# Tuning a minibinder against an Arthrobacter DUF1801 protein

The target is a DUF1801 domain-containing protein from Arthrobacter.

Target sequence: MRDLHHPFKEVIGVLRSEILSLDPGITEQIKWKAPSFGFAGADRVTLNLRPTDRLQIVLHRGAKTRDDVVGFQFVDEAGLVQWLAPDRGTVSFTSADDAERKRGEFLRLVDRWMRV

Starting binder sequence: SEEEVEEALETLLMIVAHEAGSGSDVEFLRRWARRNGVSEERVERAARKLMEEYPDMREELEEVLRRLRQ

Backbone model:
Amino acid sequence: MRDLHHPFKEVIGVLRSEILSLDPGITEQIKWKAPSFGFAGADRVTLNLRPTDRLQIVLHRGAKTRDDVVGFQFVDEAGLVQWLAPDRGTVSFTSADDAERKRGEFLRLVDRWMRV
Amino acid sequence: SEEEVEEALETLLMIVAHEAGSGSDVEFLRRWARRNGVSEERVERAARKLMEEYPDMREELEEVLRRLRQ
Repeated sequence: MRDLHHPFKEVIGVLRSEILSLDPGITEQIKWKAPSFGFAGADRVTLNLRPTDRLQIVLHRGAKTRDDVVGFQFVDEAGLVQWLAPDRGTVSFTSADDAERKRGEFLRLVDRWMRV
Repeated sequence: SEEEVEEALETLLMIVAHEAGSGSDVEFLRRWARRNGVSEERVERAARKLMEEYPDMREELEEVLRRLRQ
């Protein structure tokens, strides 16, 4: 049986399945040796498996200085995202327990983020 | 910390390369690097390290570096 070699392998599997279940239009590909999820022709959520002490998830909208970036706002009610810019950031889970506690709010966040 | 900056640099390179390396994305990377005191040489070293780990992203990362030099 082929195993993912990451300390968060079970969390990754659960989150992958839950993300795909949010909408039948969500697609998955492998980028950076990790799941990358897209919607409506744009990749939006990519797992970063480089860190081994946490699971990092990258939220992105693609490259652009589009007009909507200036006015772009996204409400992160639970405060899950560490923003690098108004339209790109990361979510980190520091343990399996951390991921489980945040899973519901994270999935709601991703569901909304896929459509931005 | 320098470790946090390096991780952010690698994450930003992933974002810029993954999103097809448009000129405006490269300009964002350049501005970010300037604000954080990250030299072009450091960006290139990080990108080449990523190319070794992720050969399937080599072409995209090379394009990012090419545009940074412009």

All structures and binding effects described here are computed predictions, not measurements.

## 1. E7D/E10D

E7D/E10D leaves predicted affinity about the same. Both mutations shorten an acidic side chain in the binder's first helix, yet the salt bridges to target R54 and R50, respectively, survive. Aspartate apparently reaches these flexible arginines well enough. The starting binder remains the best design so far.

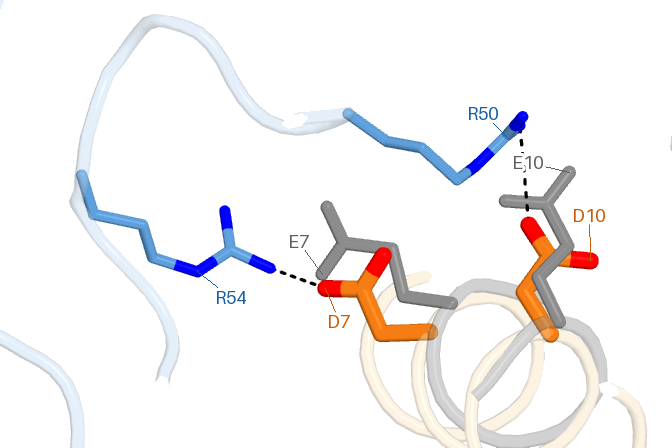
E7D/E10D beside target R50 and R54, with old side chains gray, new ones orange and target residues blue. Throughout, dashed lines are the polar contacts of just the one model drawn; the description keeps to bonds found in a majority of the models.

## 2. E10D/E19S

With E10D/E19S, predicted affinity holds steady, and neither mutation is kept. D10 again pairs with target R50. In helix 1, E19 rests against target G62 and A63, while the smaller serine only grazes them, suggesting that this packing contributes little.

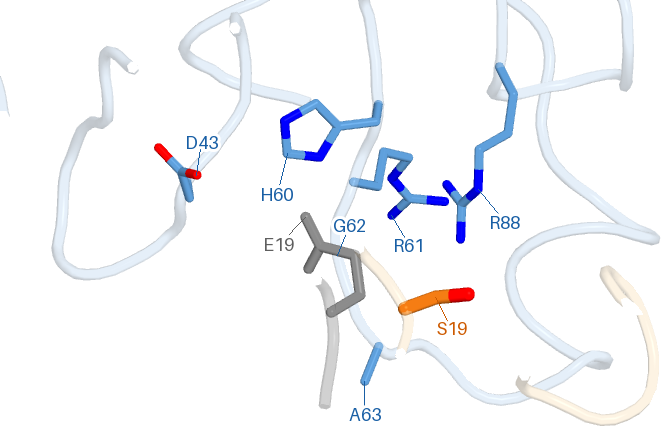
E19S near target H60, G62, A63 and R88.

## 3. I15L/S24T

I15L/S24T is expected to have little effect on affinity and is set aside. Leucine preserves isoleucine's hydrophobic contact with target V58 and R88 and also reaches H60. In helix 2, threonine meets target R66, where serine only brushed K64. These extra contacts bring no evident benefit.

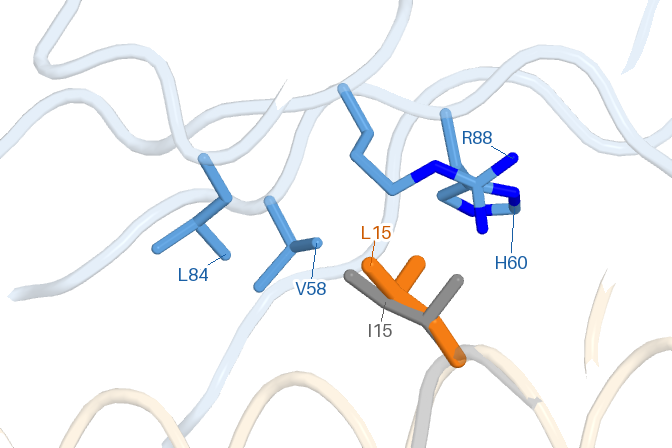
I15L with target V58, H60, L84 and R88.

## 4. M14K/H18F/W32Y/M57H

The M14K/H18F/W32Y/M57H design is about as likely to bind, by the model, and is not adopted. Like methionine, K14 lies against target W32, and its amine hydrogen-bonds to target N48. F18 keeps a ring against target K31 and H60. Loop residue H57 adds a hydrogen bond to the backbone of target W32. The binder's own position 32 makes no lasting contact either way.

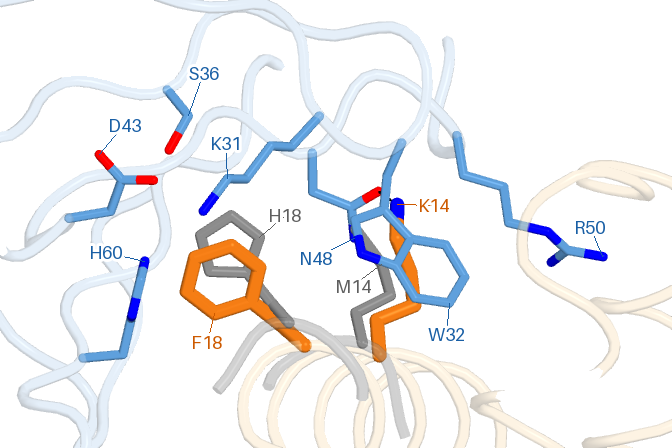
M14K/H18F among target K31, W32, D43, N48 and H60.

## 5. E19V/D25T/L50T/E53Y

Predicted affinity decreases with E19V/D25T/L50T/E53Y, and the design is dropped. The mutations remove the acids that pair with target R88 (binder D25) and R50 (binder E53), and shrink L50, which packs against target W32. Lost charge pairing is a plausible cause, but the model cannot place this binder reliably.

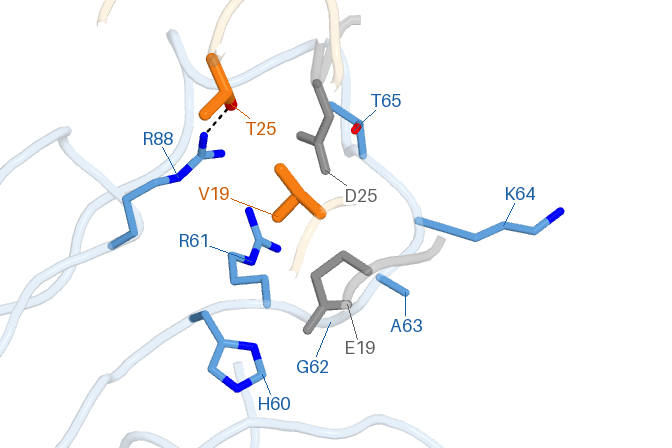
E19V/D25T near target H60, G62, A63 and R88.

## 6. E19Y/D25F

E19Y/D25F is expected to reduce affinity and is discarded. Aromatic rings replace the glutamate beside target G62 and A63 and the aspartate paired with target R88. The binding position is again uncertain. This design and the previous one both strip these two acids, hinting that at least one matters.

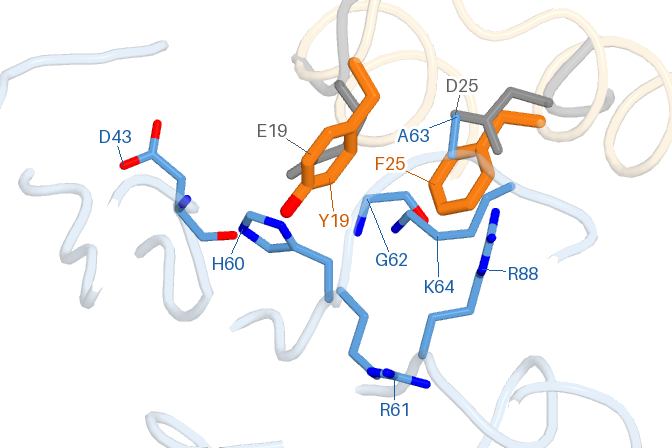
E19Y/D25F, laid onto the earlier design's pose, near target G62, A63 and R88.

## 7. E7L/E10D/A17E/E19D

Predicted affinity is essentially unchanged by E7L/E10D/A17E/E19D, so the starting binder stays. L7 trades the salt bridge with target R54 for packing on Q56. Position 17 leaves target W32 and, as glutamate, pairs with K31. D10 still reaches target R50, and D19 still touches A63. Gains and losses may cancel.

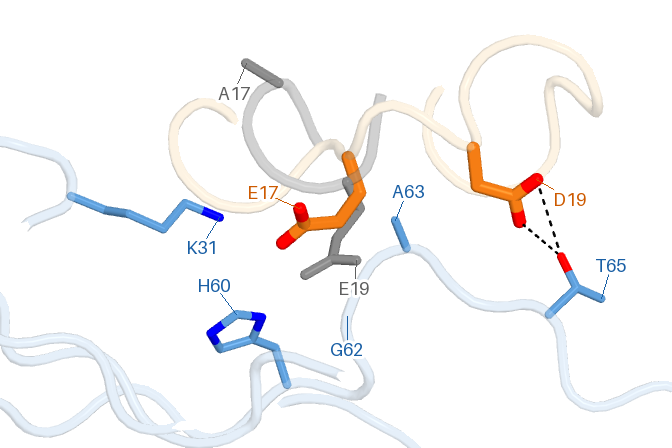
A17E/E19D near target K31, H60 and A63, with the old binder laid onto the new pose.

## 8. E10W/M14H

E10W/M14H makes little difference to predicted affinity and is not retained. Tryptophan packs against target R50 in place of a salt bridge, as aromatic rings often do with arginine. H14 keeps methionine's contacts with target W32 and N48 and adds V58. Position 10 seems not to require a charge.

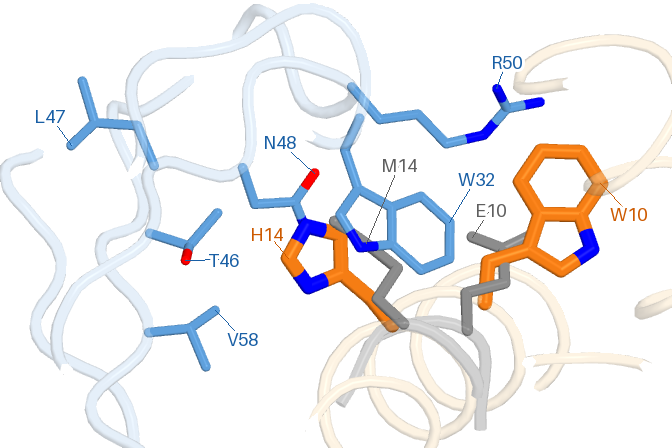
E10W/M14H with target W32, N48, R50 and V58.

## 9. E53D/D56E

E53D/D56E is expected to enhance affinity, and this becomes the best design so far. In helix 3, D53 preserves both the salt bridge to target R50 and the backbone hydrogen bond to K33. In the following loop, D56 only skimmed target W32, whereas the longer E56 lies against K33, a suitable neighbour for an acid. Binder T11 and L12 also gain contact with target L84, so a small shift in fit may contribute.

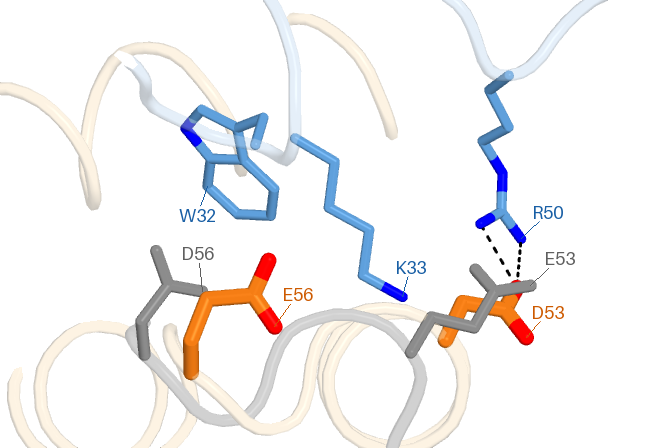
E53D/D56E beside target W32, K33 and R50.

## 10. M14S/H18T

The M14S/H18T design is less likely to bind, by the model, and is dropped. In the best design so far, H18 packs among target K31, D43, T46 and H60 and hydrogen-bonds to D43. Threonine replaces all this with a hydrogen bond to target W32. S14 still touches that tryptophan but loses N48. The smaller side chains probably leave this surface underfilled.

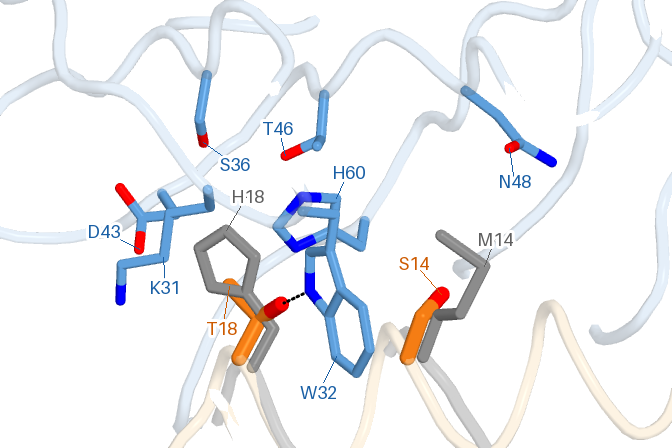
M14S/H18T among target K31, W32, D43, N48 and H60.

## 11. E7S/M14I/E19F/E60Q

With E7S/M14I/E19F/E60Q, predicted affinity decreases, so none of these mutations stays. E19 now hydrogen-bonds to target H60 and the G62 backbone, which phenylalanine cannot do, though it packs on H60, R61 and R88. S7 turns the salt bridge with target R54 into a hydrogen bond, and I14 loses target N48. Binder position 60 has little contact either way. Weaker polar pairing may be responsible.

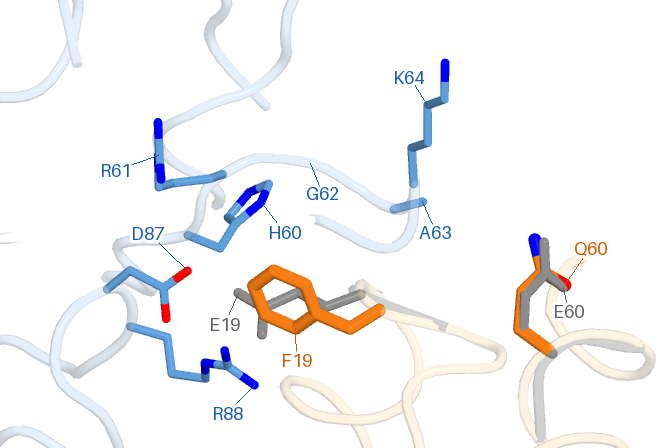
E19F/E60Q with target H60, R61, G62 and R88, the old binder laid onto the new pose.

## 12. E7N/M57H

Predicted affinity increases with E7N/M57H, and both mutations are carried forward. N7 gives up the salt bridge to target R54 and hydrogen-bonds to Q56. H57 packs against target W32, as methionine did, while also hydrogen-bonding to its backbone. Both suit their polar partners, but M57H also appeared in design 4 without a net gain, so the credit cannot be assigned.

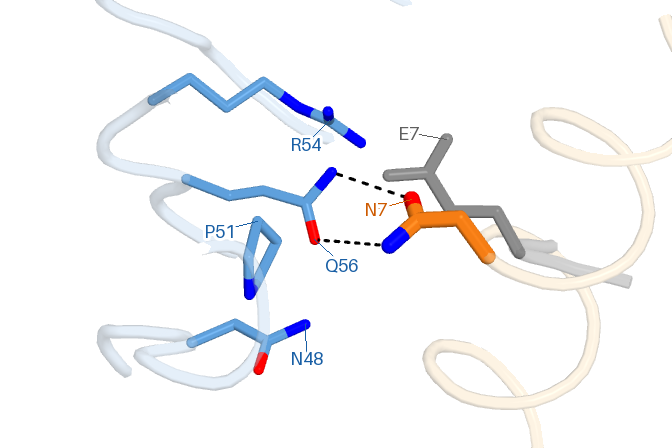
E7N near target N48, P51, R54 and Q56.

## 13. N7E/I15L/H18N/F28Y

N7E/I15L/H18N/F28Y is expected to reduce affinity sharply and is rejected. E7 returns to target R54, and L15 keeps isoleucine's contacts. Y28 shifts from target R66 and V69 to L84 and A85. N18, like threonine earlier, abandons histidine's contacts for a hydrogen bond to target W32. Since phenylalanine was tolerated at 18, losing the ring is a reasonable suspect, though it is not tested alone.

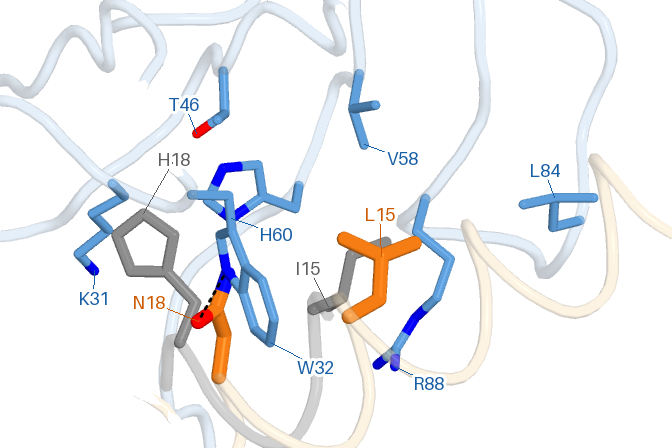
I15L/H18N with target K31, W32, V58, H60 and R88.

## 14. L12D/M14F/I15R/H57V

The L12D/M14F/I15R/H57V design is far less likely to bind, by the model, and is discarded. Charges replace L12 and I15, which cover target L84 and V58 and both touch R88. F14 brings a bulky ring to the position facing target W32, and valine lacks H57's hydrogen-bonding side chain. No reliable binding arrangement emerges, but burying charges against hydrophobic residues would plausibly be costly.

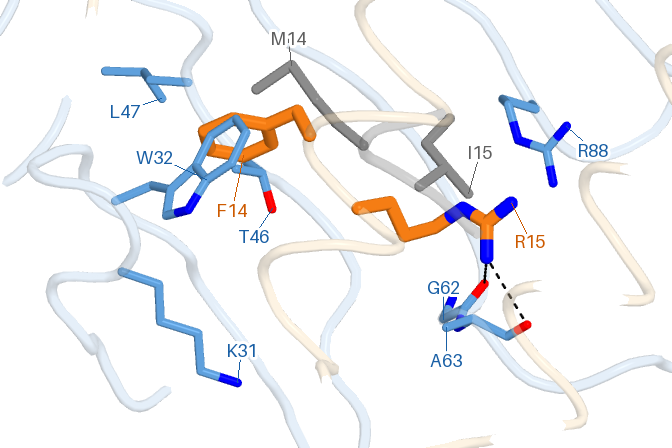
M14F/I15R near target K31, W32, T46 and R88.

## 15. F28V/R67K

Predicted affinity decreases with F28V/R67K, and design 12 remains the best design so far. In helix 2, the smaller V28 loses target R66 and V69 and touches R88 instead. Position 67, in helix 4, makes no lasting contact. Elsewhere, binder N7 loses its hydrogen bond to target Q56, but the contacts do not clearly explain the decline.

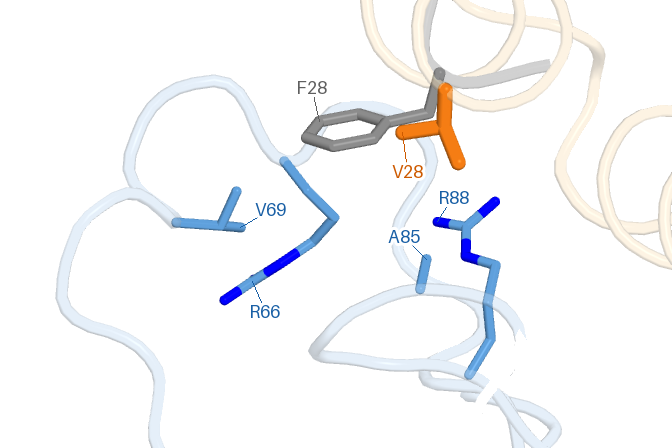
F28V with target R66, V69, A85 and R88.

## 16. T11V/S24E/F28V/E52K

T11V/S24E/F28V/E52K is expected to enhance affinity, and all four mutations are kept. Valine swaps threonine's hydroxyl for a methyl, retaining target V58 and L84 and adding T90, which plausibly suits this hydrophobic patch. E24 gives up serine's contacts with target A63 and T65, and helix 3 position 52 stays off the interface. V28 again meets target R88, so F28V is compatible with a gain as well as a loss. No mutation is isolated.

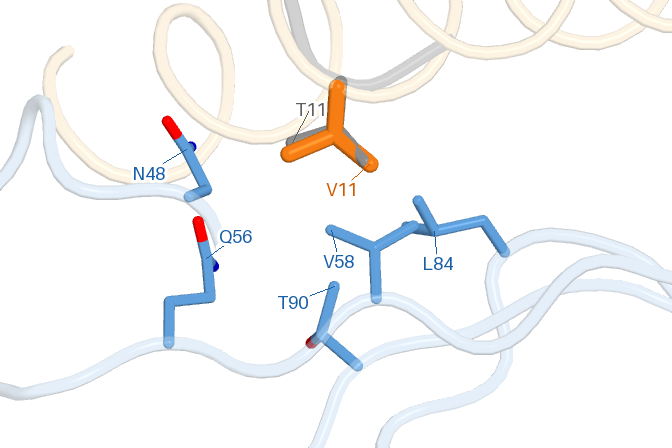
T11V with target Q56, V58, L84 and T90.

## What this target wants from a binder

Design 16 is the best overall, combining E7N/T11V/S24E/F28V/E52K/E53D/D56E/M57H. Its predicted affinity is far higher than the starting binder's, and its interface is modelled with confidence.

Final binder sequence: SEEEVENALEVLLMIVAHEAGSGEDVEVLRRWARRNGVSEERVERAARKLMKDYPEHREELEEVLRRLRQ

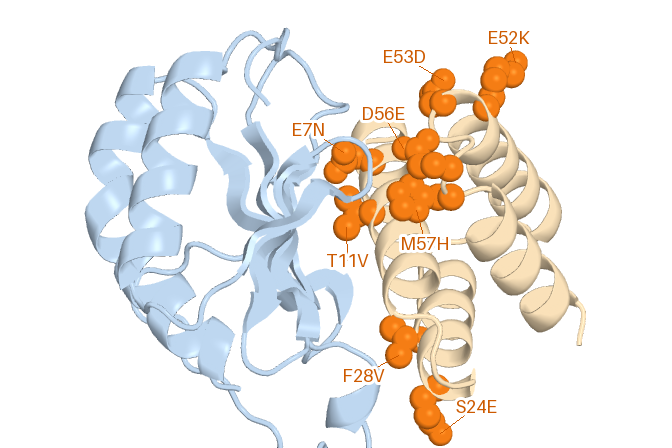
The final complex, with the target pale blue, the binder pale orange and side chains that differ from the start as orange spheres.

The predictions favor hydrophobic residues at binder positions 11, 12 and 15, covering target V58 and L84. They favor a ring at 18, with histidine also able to hydrogen-bond to target D43. Binder M14, A17, Y54, H57 and L61 surround target W32, and lysine or histidine is also tolerated at 14.

Around this packing, the predictions favor acids at binder positions 25 and 53, facing target R88 and R50, and glutamate at 56. Small or acidic polar residues fit at 19, near target H60. Asparagine at 7 pairs with target Q56, while position 10 accepts an acid or tryptophan.

They argue against charges at 12 and 15, small polar residues at 18, aromatics at 19, and removing the acids at 19 and 25 together. Because every design changes several residues, these preferences remain inferences from combinations.